The starting design is a nanobody set against molybdopterin converting factor subunit 1 from Pseudomonadota. Its CDR1 and CDR2 loops rest mainly on the target's strands, while CDR3 reaches the neighbouring loops and helices. All structures and outcomes here are computed, not measured.

Target sequence: MVKLMYFAQLAETLDCTSEQVTLPVSVGNVSQLVDWLGRREDACWKALAGDKVAVMVNRQPSGPETAIKDGDEIAFIPERLK

Starting binder sequence: QLQLVETGGGLVKPGGSLRLSCVVSGFSIEDYFMAWVRQAPGKELEWVSSIIVGLGYIYYEDSVKGRFTISTDNAKNTLYLQMSSLKPEDTAVYYCARIRFIYYRPYLDHWGQGTQVTVSS

Computed backbone of the complex, before any changes:
């Protein structure tokens, strides 16, 4: 399982601050995670694919190819917090 | 004009300590993601630590965890790196930088001139 956290206006848009999920085997990196979350029925989840969203894997600034493993903490943070 | 100025580097023996300072002008460090990065001669740039000041969200590279501490003085718009238990492999030019993102790819859009840290017997 991984912990997902959504900060600032992302939390408001998604009406969600955090969740724990079991990732499918097909989700092994950040870009696959964002795509998988964006397939949710509510279109608000596509906000995670924005160009000014930072992704942190275990607090480290991370890119689309960054690997994700069981026990990881993934944070989605708008670059500007308002 | 945006400006980041690093100071505090020097020559120190293994096991020693240094405190790096980065005075920032032209933007508020509270509004951005900030980092310390380093580059040893002939090596690629390496992340050392980062901070999201408004969230208190801090990252350390594994090799410095427990030895280095990132902090800020927001009233002085200044970023710090307290380094202790220094090792020869910490020898590098240290840069203070601002982190930006495009499609969750991090990049450094502004950084200073750097300050040399040399750890040698």
């Amino acid at each position: 399982m991984v912990k997902l956290m959504y900060f600032a206006q992302l939390a408001e848009t998604l009406d969600c601050t955090s969740e724990q999920v079991t990732l499918p085997v097909s989700v092994g990196n950040v870009s696959q995670l964002v795509d998988w979350l964006g397939r949710r029925e509510d279109a608000c989840w596509k906000a995670l694919a924005g160009d000014k969203v930072a992704v942190m894997v275990n607090r480290q600034p991370s890119g689309p190819e960054t690997a994700i493993k069981d026990g990881d903490e993934i944070a989605f943070i708008p670059e500007r917090l308002k | 004009q945006l400006q980041l100025v690093e100071t505090g580097g020097g020559l120190v023996k293994p096991g020693g300590s240094l405190r790096l300072s980065c005075v920032v002008s032209g933007f508020s460090i509270e509004d951005y993601f900030m980092a310390w990065v380093r580059q040893a001669p002939g090596k690629e740039l390496e992340w050392v630590s980062s901070i999201i000041v408004g969230l208190g969200y801090i990252y350390y590279e594994d090799s410095v965890k427990g030895r280095f501490t990132i902090s800020t003085d927001n009233a002085k718009n200044t970023l710090y790196l307290q380094m202790s238990s220094l090792k020869p492999e910490d020898t590098a030019v240290y840069y203070c930088a601002r982190i930006r993102f495009i499609y969750y790819r991090p990049y450094l859009d502004h950084w200073g001139q750097g300050t040399q840290v040399t750890v040698s017997s």

Residues are numbered sequentially along each chain, without an antibody numbering scheme.

## Mutant 1: position 57

Q: In CDR2, the binder's Tyr57 lies against target Phe7, Met56, Arg59, Ala75 and Ile77. Does glutamate in its place leave the target bound more firmly than the starting design does?

A: No, predicted binding is far weaker. Glutamate has no reliably modelled position, but a charged group probably suits this largely hydrophobic patch poorly.

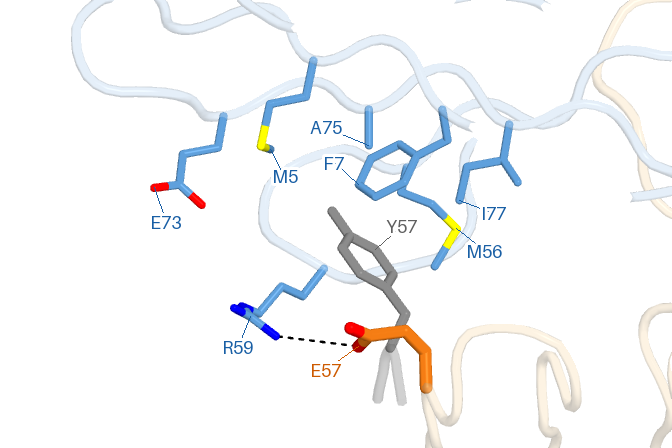
Glutamate (orange) in place of Tyr57 (gray), with target residues including Phe7, Met56 and Ile77 in blue. Throughout, dashed lines are the polar contacts of just the one model drawn; the text counts only contacts that most of the models share.

## Mutant 2: position 103

Q: In CDR3, the binder's Tyr103 touches target Asp51, and their backbones share a hydrogen bond. Is asparagine in its place likely to reinforce the interaction?

A: No, it is predicted to stay about the same. The packing goes, but the backbone bond survives, which may explain why the ring is dispensable. Binder Tyr57 also gains a hydrogen bond to target Glu73.

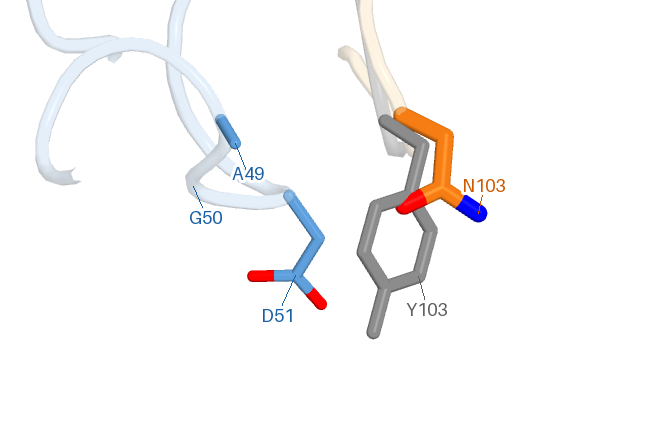
Asparagine in place of Tyr103, beside target Ala49, Gly50 and Asp51.

## Mutant 3: position 33

Q: In CDR1, the binder's Phe33 meets target Ala54, Met56, Ile77 and Glu79. Can histidine in its place be regarded as beneficial?

A: No, the computed effect is inconsequential. Histidine keeps the Ile77 and Glu79 contacts and hydrogen-bonds to the target backbone at Pro78 and Glu79, while binder Asp31 gains a salt bridge to target Arg80. The polar gains may simply offset the lost hydrophobic packing.

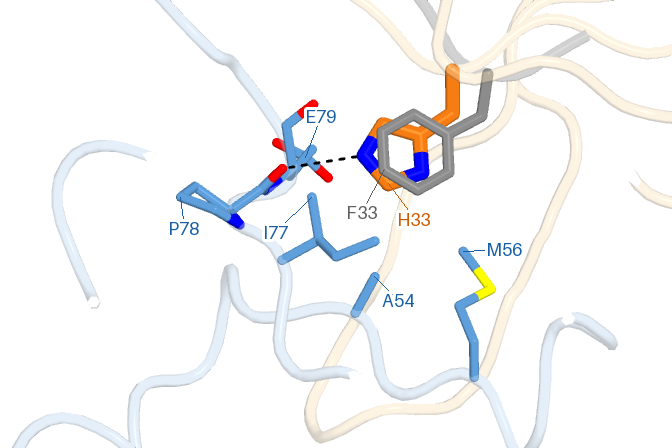
Histidine in place of Phe33, beside target Met56, Ile77, Pro78 and Glu79.

## Mutant 4: position 105

Q: In CDR3, the binder's Arg105 rests on target Pro64. Does leucine in its place hold the target more firmly?

A: No, the predicted hold is less firm, so the starting design stands. Leucine cannot be placed with confidence, leaving the cause unclear.

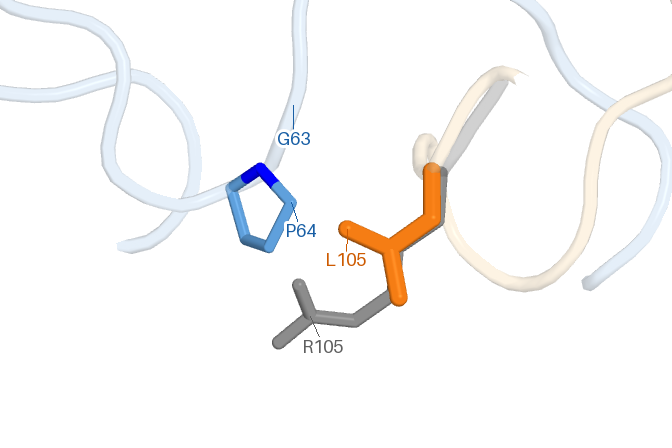
Leucine in place of Arg105, beside target Gly63 and Pro64.

## Mutant 5: position 104

Q: In CDR3, the binder's Tyr104 sits against target Val34, Ala49 and Val55. Is lysine in its place likely to reinforce the interaction?

A: Yes, the predicted gain is large, and this becomes the best design so far. Lysine touches target Ala49 and Pro64 and hydrogen-bonds to the backbone of Leu48, Gly50 and Val53. Its charged tip probably suits the carbonyl oxygens exposed where a helix gives way to a loop. Elsewhere, binder Tyr103 leaves target Asp51, and binder Tyr57 bonds to target Glu73.

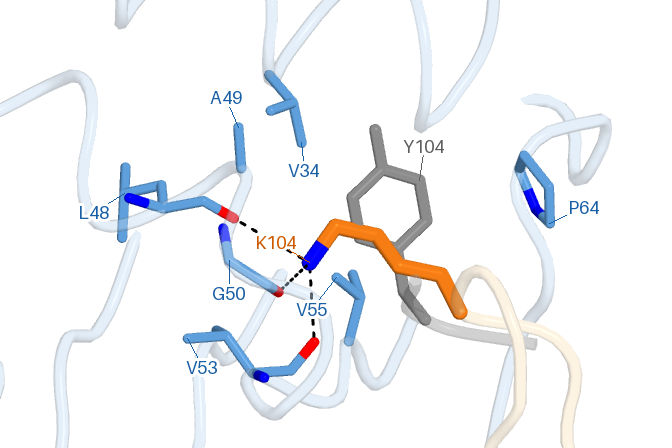
Lysine in place of Tyr104, beside target Val34, Leu48, Gly50 and Val53.

## Mutant 6: position 52

Q: In CDR2, the binder's Ile52 contacts target Ile77. Can valine in its place be counted as a benefit?

A: Yes, modelled binding improves, and valine is carried forward with Lys104. It still touches Ile77, and binder Lys104 now reaches target Val34. The smaller side chain may fit more easily, though the contacts offer little explanation.

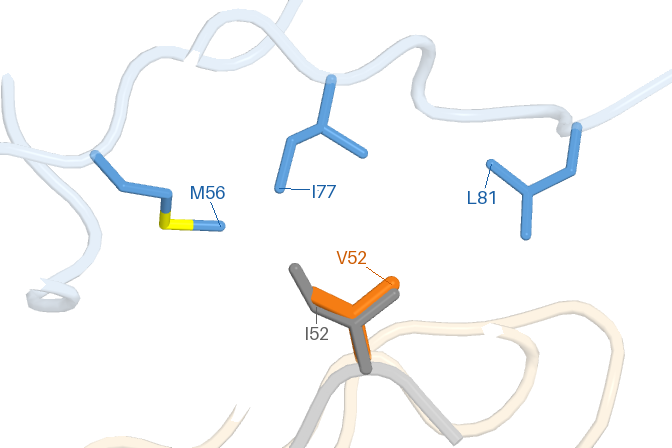
Valine in place of Ile52, beside target Met56, Ile77 and Leu81.

## Mutant 7: position 57

Q: The binder's Tyr57 now covers target Met5, Phe7, Met56, Arg59, Ala75 and Ile77 and hydrogen-bonds to Glu73. Does methionine in its place give a firmer hold than the best design so far?

A: No, predicted binding is weaker. Methionine keeps much of the packing but loses Met5, Ala75 and the Glu73 bond. Hydrophobic character alone seems unable to match a broad ring with a hydroxyl.

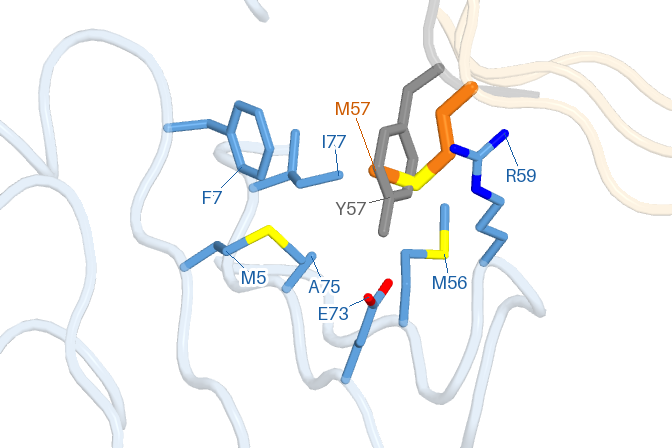
Methionine in place of Tyr57, beside target Met5, Phe7, Glu73 and Ala75.

## Mutant 8: position 106

Q: In CDR3, the binder's Pro106 lies on target Pro61 and Ser62. Is the interaction likely to be reinforced by arginine in its place?

A: No, it is predicted to be severely undermined. Arginine touches only Pro61. Despite some new contacts elsewhere, binder Phe33, Trp47 and Val52 all lose packing, suggesting that a long, flexible replacement for proline disturbs the wider fit.

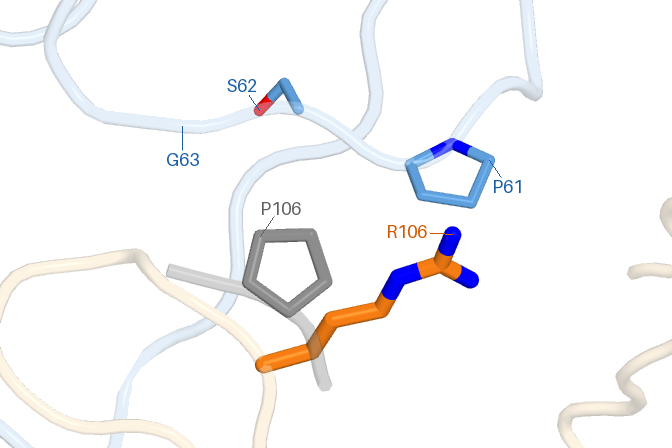
Arginine in place of Pro106, beside target Pro61, Ser62 and Gly63.

## Mutant 9: positions 57 and 104

Q: The binder's Tyr57 covers the patch around target Phe7, and its Lys104 bonds to the target backbone around Gly50. Can methionine in place of Tyr57, together with tyrosine in place of Lys104, be regarded as beneficial?

A: No, the pair is computed to be highly detrimental. Methionine lacks the bond to target Glu73, and tyrosine lies against target Val34, Val55 and Pro64 without lysine's hydrogen bonds. Both losses may contribute, but this mutant alone cannot separate them.

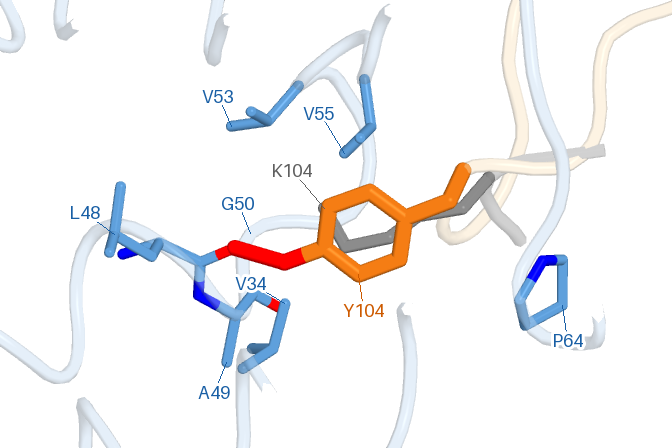
Tyrosine in place of Lys104, beside target Val34, Gly50, Val55 and Pro64.

## Mutant 10: position 59

Q: In CDR2, the binder's Tyr59 leans on target Arg59 and Gln60. Is the target bound more firmly with threonine in place of Tyr59?

A: No, it is predicted to be bound far less firmly. Threonine reaches only target Arg59, and binder Tyr57 loses target Met5 and Glu73, while binder Leu55 loses target Ile77. The ring probably both spans the target loop and supports its CDR2 neighbours.

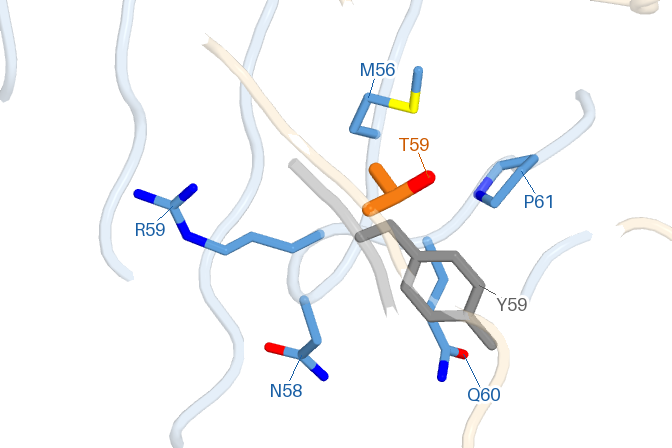
Threonine in place of binder Tyr59, beside target Arg59, Gln60 and Pro61.

## Mutant 11: position 104

Q: The binder's Lys104 touches target Val34, Ala49 and Pro64 and bonds to the backbone of Leu48, Gly50 and Val53. Is tyrosine in its place, with no other change, likely to reinforce the interaction?

A: No, a large loss of binding is expected. Tyrosine packs against target Val30, Val34, Val55 and Pro64 but hydrogen-bonds only to Leu48. Added hydrophobic contact apparently cannot replace lysine's bonding.

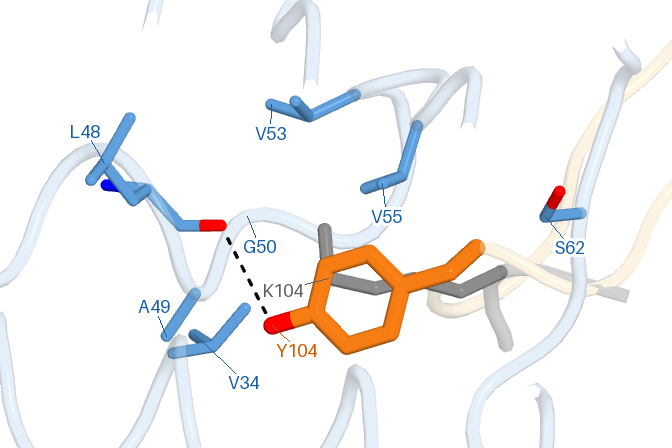
Tyrosine in place of Lys104, beside target Val34, Leu48, Val53 and Val55.

## Mutant 12: positions 32 and 105

Q: The binder's Tyr32, in CDR1, has no lasting target contact, while its Arg105 touches target Pro64 and now forms a salt bridge with Glu65. Can leucine in place of Tyr32, plus valine in place of Arg105, be considered beneficial?

A: Yes, predicted binding improves, and both changes join the best design so far. Leu32 makes no steady contact either, and Val105 keeps Pro64 without the salt bridge. The contacts do not explain the gain, and neither change can be credited alone.

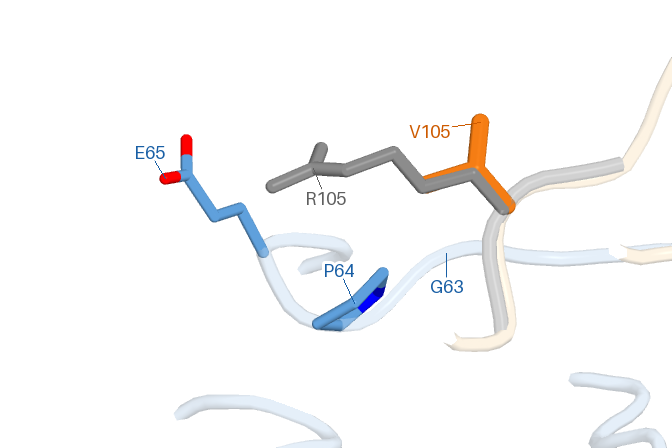
Valine in place of Arg105, beside target Gly63, Pro64 and Glu65.

## Mutant 13: position 103

Q: The binder's Tyr103 now only grazes target Pro64. Does asparagine in its place leave the target more firmly bound?

A: No, modelled binding is about as firm, and tyrosine stays. Asparagine also just brushes Pro64, again suggesting that this side chain contributes little.

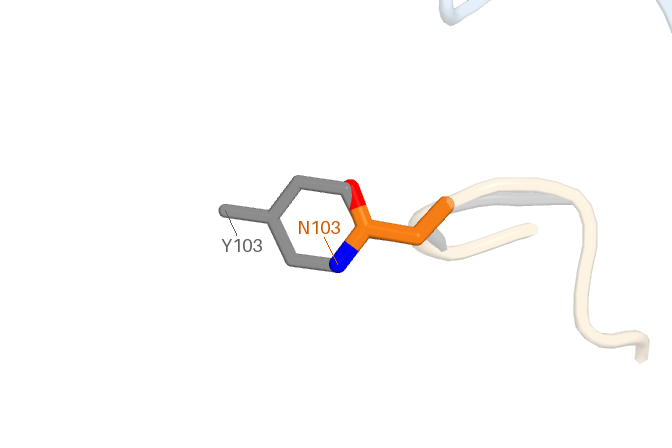
Asparagine in place of Tyr103, with no target residue near enough to show.

## Mutant 14: position 106

Q: The binder's Pro106 still rests on target Pro61 and Ser62. Is histidine in its place likely to strengthen the interaction?

A: No, it is predicted to weaken it. Histidine keeps both contacts and adds a hydrogen bond to the Ser62 backbone, but binder Phe101 and Lys104 lose packing on target Glu79 and Ala49, respectively. As with arginine, giving up proline's rigidity may unsettle CDR3.

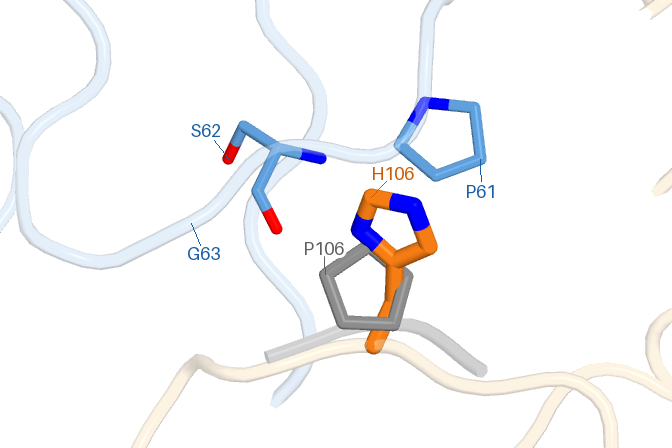
Histidine in place of Pro106, beside target Pro61, Ser62 and Gly63.

## Mutant 15: position 104

Q: With Val105 beside it, the binder's Lys104 retains its hydrogen bonds and touches target Ala49 and Pro64. Can tyrosine in place of Lys104 be regarded as beneficial in this setting?

A: No, the computed effect is strongly detrimental. The ring meets target Val30, Ser31, Val34, Val55 and Pro64 but makes none of lysine's hydrogen bonds, the likely cause of the loss.

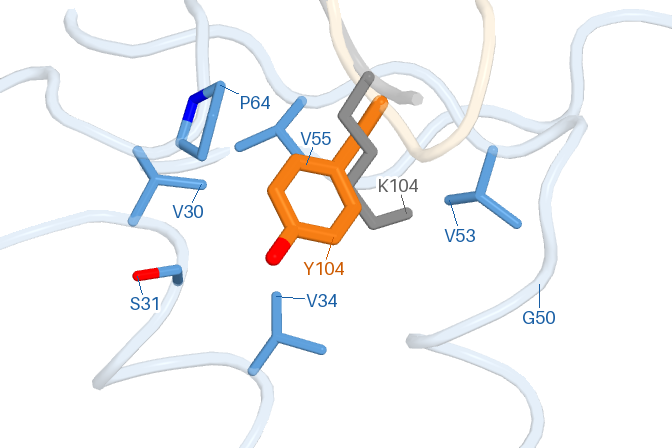
Tyrosine in place of Lys104, beside target Val30, Ser31, Val34 and Val55.

## Mutant 16: position 104

Q: The binder's Lys104 reaches the target backbone at Leu48, Gly50 and Val53. Does valine in its place give a firmer hold than the best design so far?

A: No, the predicted hold is far weaker. Valine touches only target Val55 and Pro64. Short and nonpolar, it cannot supply the hydrogen bonds this site appears to favor.

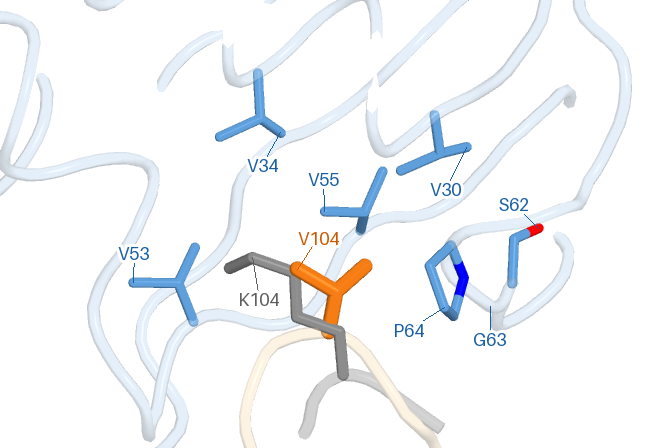
Valine in place of Lys104, beside target Val53, Val55 and Pro64.

## The best design overall

Mutant 12 is the best design, with far better predicted binding than the start. It carries leucine in place of Tyr32, valine in place of Ile52, lysine in place of Tyr104 and valine in place of Arg105.

Its sequence: QLQLVETGGGLVKPGGSLRLSCVVSGFSIEDLFMAWVRQAPGKELEWVSSIVVGLGYIYYEDSVKGRFTISTDNAKNTLYLQMSSLKPEDTAVYYCARIRFIYKVPYLDHWGQGTQVTVSS

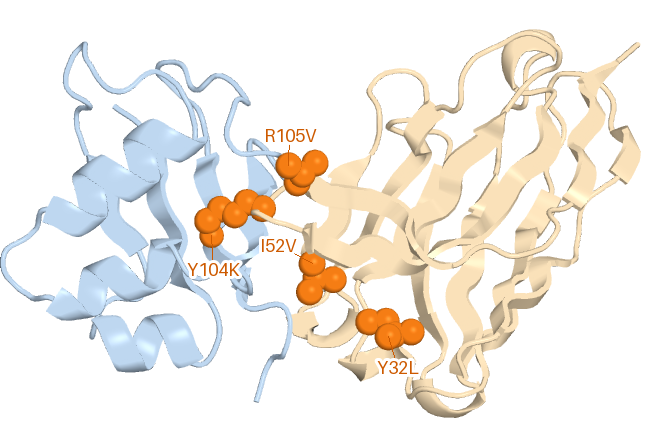
The whole complex, with the target pale blue, the binder pale orange and the changed side chains as orange spheres.

## What this target wants

The predictions favor lysine at binder position 104, donating hydrogen bonds to the target backbone at Leu48, Gly50 and Val53. In CDR2, they favor aromatic rings: Tyr57 covers the target's hydrophobic strands and bonds to its Glu73, while Tyr59 lies along target Arg59 and Gln60. They also prefer a compact valine at binder position 52 and a rigid proline at 106. Leu32 and Val105 are supported only as a pair.

In the confidently modelled interface, binder Phe33, Trp47, Leu55 and Phe101 add packing, and Arg100 forms a salt bridge with target Glu79. Of these, only Phe33 is varied, and it tolerates histidine, much as the peripheral Tyr103 tolerates asparagine.

The predictions argue against tyrosine or valine at binder position 104, glutamate or methionine at 57, threonine at 59, leucine alone at 105, and arginine or histidine at 106. Above all, they discourage trading the hydrogen bonds of Lys104 for extra hydrophobic contact.